Binder recognition of the toxin CcdB

The binder covers a largely nonpolar surface of the toxin CcdB from Acetobacteraceae, made up of an exposed strand edge, a proline-rich loop and the hydrophobic end of the C-terminal helix. It is a 94-residue minibinder that meets this surface with helices 3, 4 and 5 and a long loop following helix 3. All structures and binding effects here are computed predictions and may be mistaken.

Target sequence: MARLDVYPMPGKRRAGYVVDVQAELLSKLATRMVVPLIPASDAPPPISELNPIIEIQDVPHVFLTQALASIPVSELRKPICSIDTHHDSITRALDVLFVGF

Starting binder: DKKLKKEYLKIILKLAKILLPSREFKRIYKFLKKNNFSAEELLVMLFFLETAFFVKENYGYDDSFKFNEQAILSFFKQVKKNPKYYIKYYKELK

Folding the sequences together gives this model.
């Protein structure tokens, strides 16, 4: 379980994914901070730097930073991939949310 | 416009109450009462909450998901501190 691992959306609705955005220093906590990835065709209009577009299995998804949430680790099963290649755009999105420009 | 501000605030409070437990909602309410915002600032804050609400209602964020009250409050504070930058996001929503 590592930062920027991508998991199927937990719960009864199985569309979309969640991205683990928890800092590695905090990887032993019982909860993980996650941000949803929603197919671009279904998502609200993306807001520039706050909502980067990330391809998952060749399908564009919107990283919806506004829906940042915590979830118990037990709800996260096997990751399907990592998006660490998008590290810079994800870090910027989180900075817009918490730090500003 | 005074009418727009009232309407946007009403919707913001409604959405925050849906998204957050009572204790965390009260922190949002307290912050909004303490500060004065332009209609454009409130609209940006409203679109932020509408996106979170969309995910809750359409993508199965169930009771095990806890929306981050500090993230919401941080965004509202950032809009107040630097409105020109965050109003740019409002233009992106059109």
């Amino acid at each position: 379980m590592a930062r920027l691992d991508v998991y199927p959306m937990p719960g009864k609705r199985r569309a979309g994914y969640v991205v683990d955005v928890q800092a590695e220093l905090l990887s032993k906590l019982a909860t993980r901070m996650v941000v949803p990835l929603i197919p671009a065709s279904d998502a609200p209009p993306p807001i520039s730097e706050l909502n980067p577009i990330i391809e998952i299995q060749d399908v564009p998804h919107v990283f919806l930073t506004q829906a940042l949430a915590s979830i118990p680790v037990s709800e996260l099963r096997k990751p399907i991939c990592s998006i660490d290649t998008h590290h810079d755009s994800i870090t910027r999105a989180l900075d817009v949310l918490f730090v500003g420009f | 416009d005074k009418k727009l501000k009232k309407e946007y605030l009403k919707i913001i409070l409604k959405l925050a109450k849906i998204l957050l437990p009572s204790r965390e909602f009260k922190r949002i309410y307290k912050f909004l009462k303490k500060n004065n915002f332009s209609a454009e600032e409130l609209l940006v804050m409203l679109f932020f909450l509408e996106t979170a609400f969309f995910v809750k209602e359409n993508y199965g964020y169930d009771d095990s998901f806890k929306f981050n009250e500090q993230a919401i409050l941080s965004f509202f504070k950032q809009v107040k501190k630097n409105p020109k930058y965050y109003i740019k996001y409002y233009k992106e929503l059109k």

Each round mutates the current lead, initially the starting binder.

1. Lysine 66 to threonine and phenylalanine 67 to valine alter the long loop, where the lysine pairs backbones with target Ser70 and the phenylalanine rests on target Ala67. The modelled interface deteriorates sharply. The pairing survives, but Val67 only grazes target Leu68 and Ala69, suggesting that the ring is missed. Both mutations are discarded.

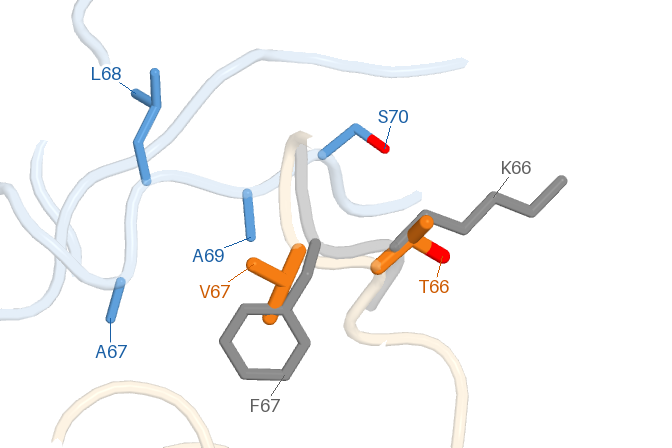
Lysine 66 to threonine and phenylalanine 67 to valine beside target Ala67 and Ser70, with old side chains gray, new ones orange and target residues blue. Only one of the repeated predictions is pictured each time, with dashes for its possible hydrogen bonds; the discussion ignores those that don't recur across predictions.

2. This round combines phenylalanine 54 to asparagine, tyrosine 59 to proline, asparagine 68 to serine and phenylalanine 75 to leucine. The originals respectively touch target Pro44, lie against Met9 and Ile38, pair backbones with Leu68 and brush Leu97. A large predicted loss leaves the lead unchanged. No reliable pose emerges; removing three aromatic rings may strip away too much packing.

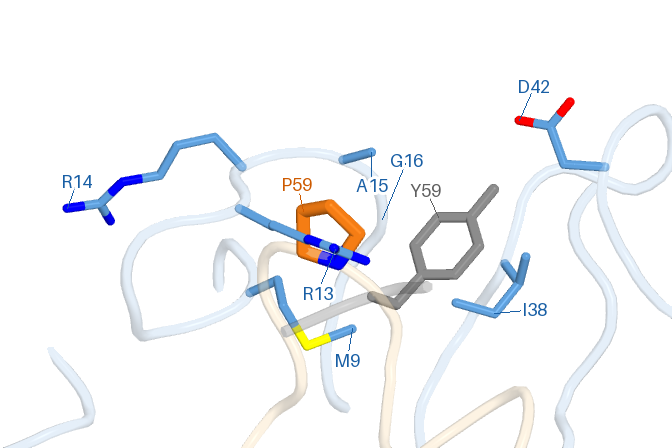
Tyrosine 59 to proline, laid onto the earlier design's pose, near target Met9, Ile38 and Asp42.

3. Phenylalanine 47 to tyrosine changes a residue without a steady partner, and glutamine 78 to asparagine shortens one lying on target Gly100. The pair is predicted to strengthen binding and is carried forward. Tyr47 meets target Ile47 and hydrogen-bonds to the Pro45 backbone, while Asn78 bonds to the backbone of target Leu97. These bonds plausibly outweigh those that binder Ser74 loses.

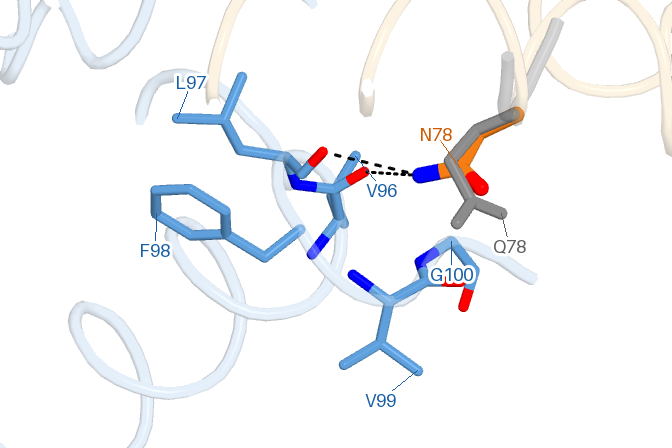
Glutamine 78 to asparagine beside target Leu97 and Gly100.

4. The mutations are threonine 51 to valine, alanine 52 to leucine, serine 64 to threonine and tyrosine 85 to arginine. On the target, the threonine contacts Leu64 and Gln66, the alanine grazes Gln66 and Ala67, the serine touches Pro72, and the tyrosine engages Glu49 and Phe101. The modelled interface improves, giving a new lead. Val51 adds target Pro44, and Leu52 settles onto target Gln66 and Ala67. Fuller nonpolar packing probably offsets placing Arg85 near the like-charged target Arg92.

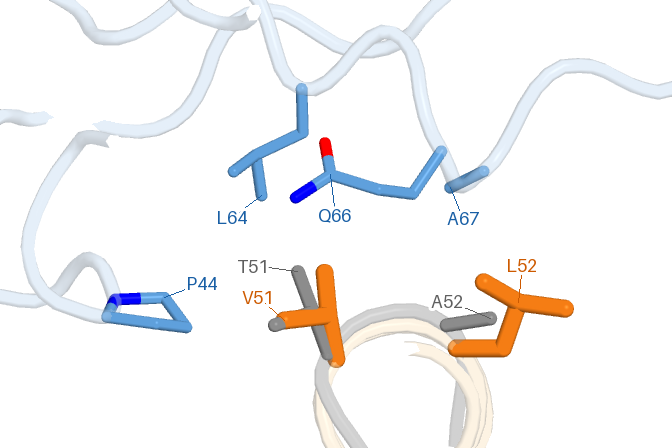
Threonine 51 to valine and alanine 52 to leucine near target Pro44, Gln66 and Ala67.

5. Serine 74 to proline and tyrosine 86 to alanine replace residues resting on target Phe98 and Phe101, respectively. Binding is predicted to weaken, so the lead stands. Pro74 scarcely reaches the target, and Ala86 still touches target Phe101 but lacks the tyrosine's hydrogen bond to its backbone. Proline may also distort helix 4.

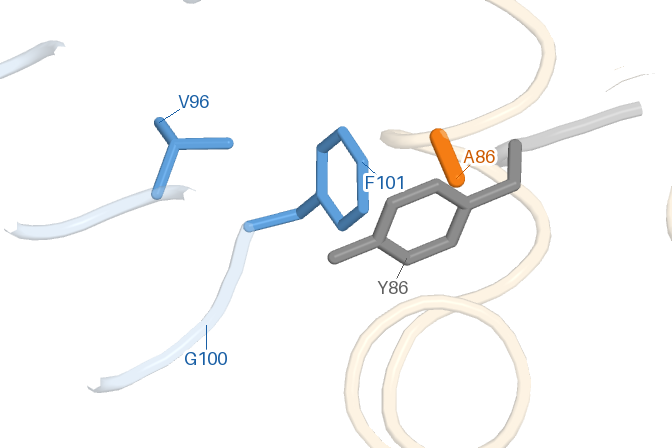
Tyrosine 86 to alanine beside target Val96 and Phe101.

6. Tyrosine 59 to methionine accompanies lysine 66 to asparagine. The tyrosine contacts target Met9, Ala15, Ile38 and Pro39 and hydrogen-bonds to Asp42; the lysine pairs with target Ser70. Predicted binding is about the same, and neither mutation is kept. Met59 retains target Ala15 and Ile38, and Asn66 preserves the backbone pairing, so the bond to Asp42 appears dispensable.

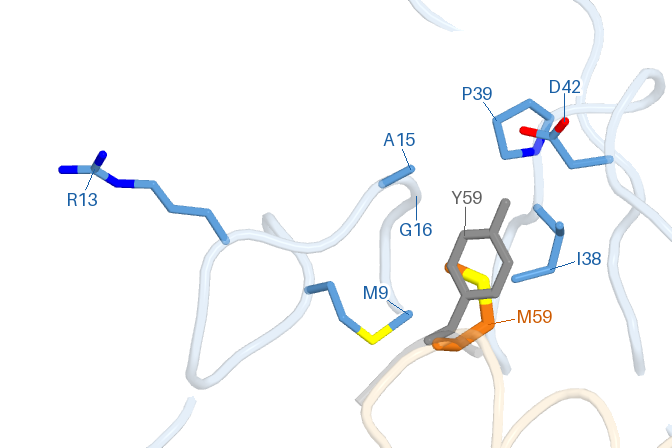
Tyrosine 59 to methionine near target Ala15, Ile38 and Asp42.

7. This round makes phenylalanine 54 to methionine, phenylalanine 65 to glycine, asparagine 78 to isoleucine and arginine 85 to glutamate. The old residues' target partners include, in order, Pro44, Pro10, the Phe98 and Val99 backbone, and Phe101. By the model, the variant is far less likely to bind, and it is dropped. Met54 keeps its hold on target Pro44, but Gly65 makes little contact, Ile78 packs without hydrogen bonds, and Glu85 disengages. Any of these losses could contribute.

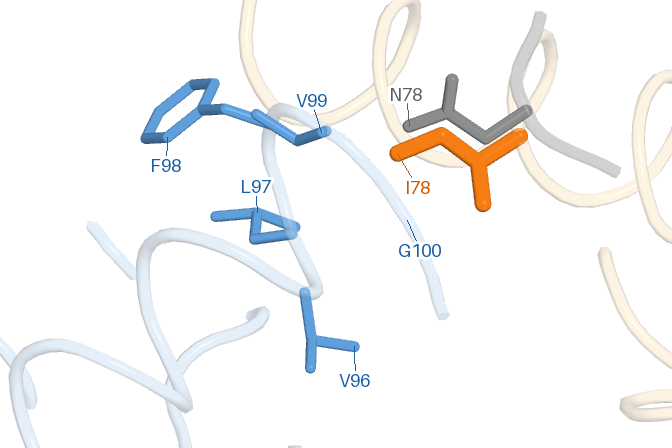
Asparagine 78 to isoleucine beside target Phe98 and Val99.

8. Leucine 52 to tyrosine and asparagine 58 to alanine join lysine 66 to phenylalanine and phenylalanine 67 to aspartate. Leu52 and Phe67 both touch target Ala67, while Asn58 and Lys66 make backbone hydrogen bonds with target Arg13 and Ser70. The predicted loss is large, and the lead stays. The model cannot place this variant reliably, though a carboxylate at 67 would probably suit its nonpolar surroundings poorly.

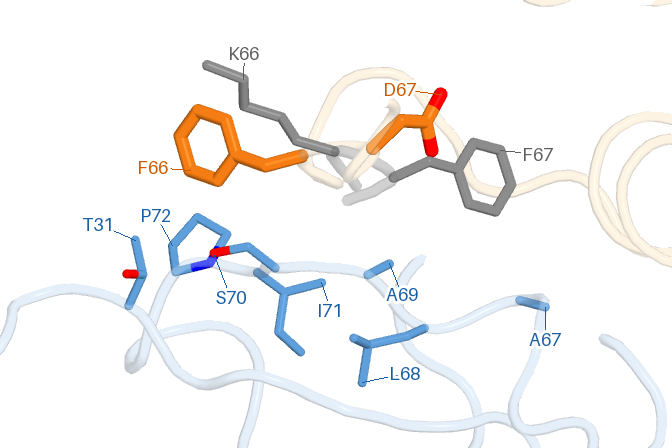
Lysine 66 to phenylalanine and phenylalanine 67 to aspartate near target Ala67 and Ser70.

9. Phenylalanine 65 to tyrosine adds a hydroxyl among target Pro10, Ala69 and Ile71, and asparagine 78 to lysine replaces the amide bonded to target Phe98 and Val99. The modelled interface deteriorates, and both are set aside. Tyr65 loses target Ala69, while Lys78 lies on target Val99 and Gly100 without those bonds. A short amide seems better matched to this helix end, though the hydroxyl may share the blame.

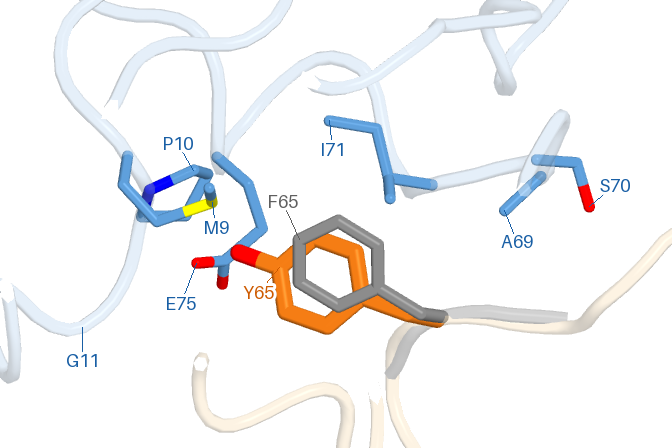
Phenylalanine 65 to tyrosine among target Pro10, Ala69 and Ile71.

10. Tyrosine 47 to phenylalanine, valine 51 to threonine, leucine 52 to alanine and threonine 64 to serine restore starting residues. The outgoing side chains respectively bond to target Pro45, touch Pro44, cover Gln66 and Ala67, and skim Pro72. The reversal is predicted to weaken binding and is not adopted. Ser64 regains target Pro72, but the other contacts fade, supporting a collective role for the helix 3 residues.

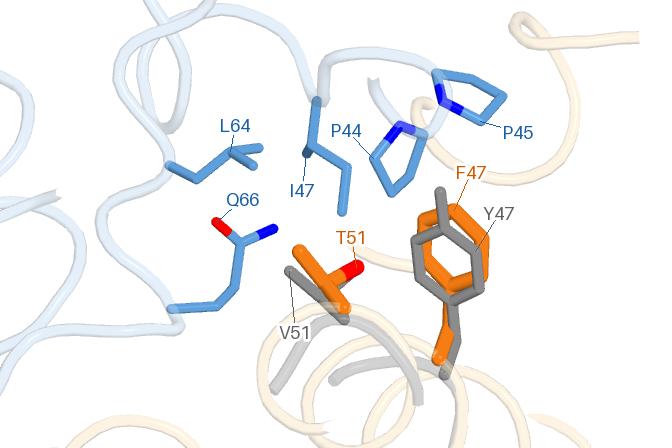
Valine 51 to threonine and tyrosine 47 to phenylalanine near target Pro44, Pro45 and Gln66.

11. Tyrosine 61 to alanine removes a ring from target Met9, Pro36 and Ala69, while phenylalanine 67 to tyrosine modifies the ring on target Ala67. The prediction hardly moves, and the lead is retained. Tyr67 keeps its partner, suggesting that either aromatic serves. Ala61 loses steady contact, and the contacts do not explain why this is tolerated.

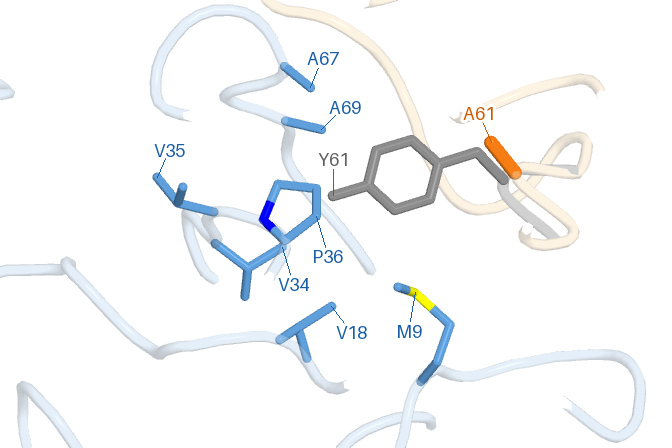
Tyrosine 61 to alanine near target Met9, Pro36 and Ala69.

12. The mutations are valine 51 to phenylalanine, tyrosine 61 to isoleucine, asparagine 68 to glycine and alanine 71 to leucine. The originals contact, among other target residues, Leu64, Pro36, Leu68 and Leu97, respectively. Binding is predicted to weaken greatly, and all are discarded. With no dependable pose, crowding at 51 and 71 and a loosened backbone at 68 remain conjectures.

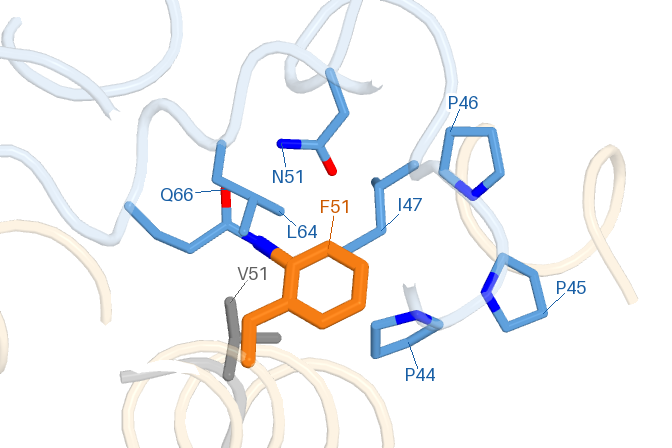
Valine 51 to phenylalanine near target Pro44, Leu64 and Gln66.

13. Phenylalanine 48 to serine removes a ring from target Gln66 and Leu97; phenylalanine 75 to tyrosine extends one that only brushes target Leu50 and Leu97. A predicted gain makes this the current lead. Binder Ser48 still touches target Gln66, while Tyr75 sits against target Leu50 and Leu97, forming a backbone-to-backbone hydrogen bond with the latter. Binder Tyr86 also gains a bond to target Val96. Less bulk at 48 may let helix 4 seat more closely, although neither mutation is tested alone.

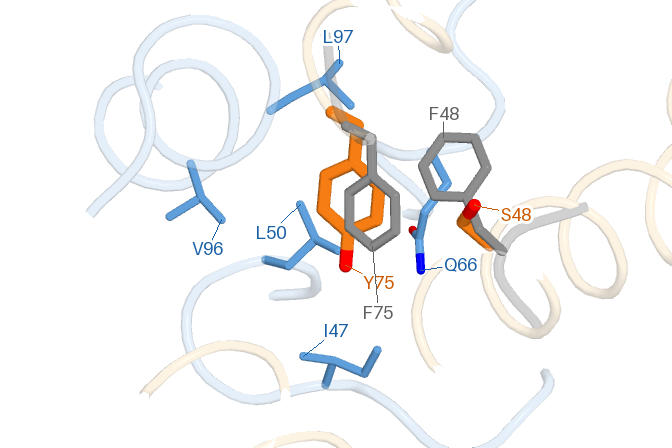
Phenylalanine 75 to tyrosine and phenylalanine 48 to serine near target Leu50, Gln66 and Leu97.

14. Serine 48 to alanine comes with tyrosine 89 to leucine. The serine touches target Gln66; the tyrosine lies on target Ser48, Glu49 and Phe101, hydrogen-bonding to Glu49. Modelled binding is essentially unchanged, so the lead remains. Ala48 makes only faint contact, and Leu89 keeps just target Ser48 and Glu49. A new hydrogen bond between binder Asn58 and target Arg14 may compensate.

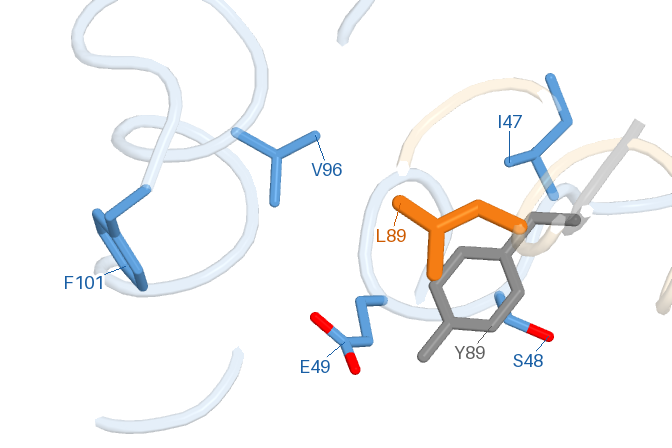
Tyrosine 89 to leucine beside target Ser48, Glu49 and Phe101.

15. This round combines leucine 52 to methionine, tyrosine 86 to tryptophan, tyrosine 89 to glutamine and leucine 93 to alanine. Their former target partners include Ala67, Val96, Glu49 and Ile47, respectively. The variant is about as likely to bind, by the model, and is not kept. Met52 and Ala93 retain those partners, Trp86 spans target Leu50, Val96 and Phe101, and Gln89 bonds to target Ser48. Gains and losses apparently balance.

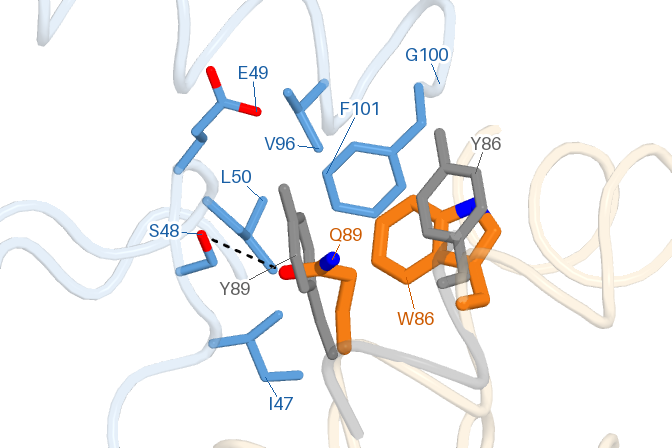
Tyrosine 89 to glutamine and tyrosine 86 to tryptophan near target Ser48, Val96 and Phe101.

16. Phenylalanine 67 to methionine replaces the ring on target Ala67, and tyrosine 75 to asparagine replaces the one on target Leu50 and Leu97. The modelled interface deteriorates severely, and the lead holds. Met67 merely skims the target strand, while Asn75 loses target Leu50 and the backbone bond to Leu97. Either site, or both, probably needs a broad aromatic face.

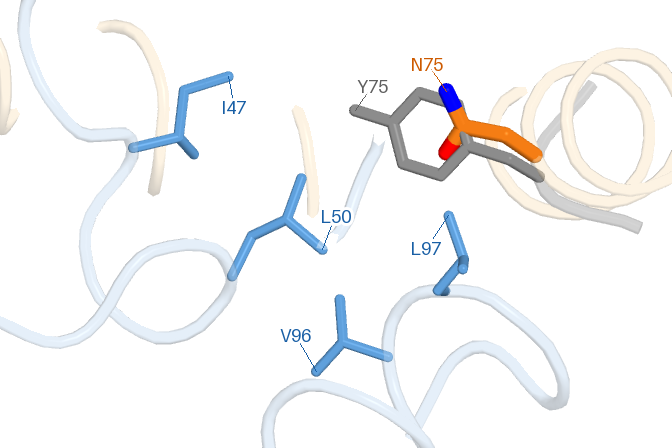
Tyrosine 75 to asparagine beside target Leu50 and Leu97.

The best design is the lead from round 13, which also carries the mutations of rounds 3 and 4. Its interface is modelled with confidence, and it is predicted to be far more likely to bind than the starting binder.

Final binder: DKKLKKEYLKIILKLAKILLPSREFKRIYKFLKKNNFSAEELLVMLYSLEVLFFVKENYGYDDTFKFNEQAILSYFKNVKKNPKRYIKYYKELK

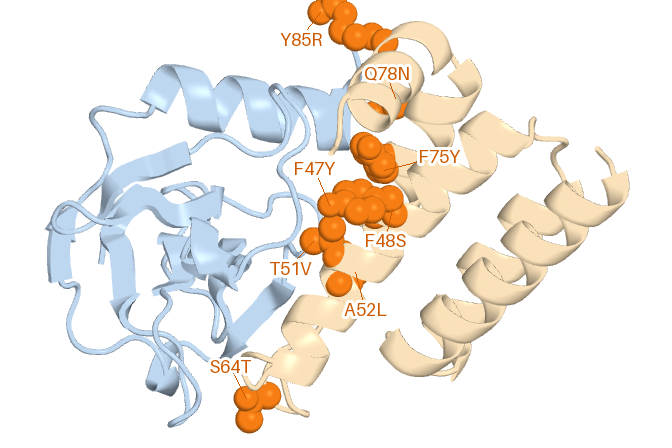
The final complex, with the target pale blue, the binder pale orange and side chains that differ from the start as orange spheres.

Because mutations always come in groups, preferences at single positions are inferences. Along the target strand, the predictions favor backbone pairing through binder positions 66 and 68, flanked by phenylalanine at 65 and an aromatic ring at 67. Against the proline-rich loop and target Gln66, they favor tyrosine at 47, a small residue at 48 and moderately sized nonpolar side chains at 51 and 52. At the target's C-terminal end, they favor tyrosine at 75, asparagine at 78 to bond with exposed backbone, and a large aromatic at 86. Binder positions 59, 61, 89 and 93 appear more tolerant. The predictions disfavor combinations that remove rings at 65, 67 or 75, replace the amide at 78, put proline at 59 or 74, or bring bulky side chains to 51 and 71.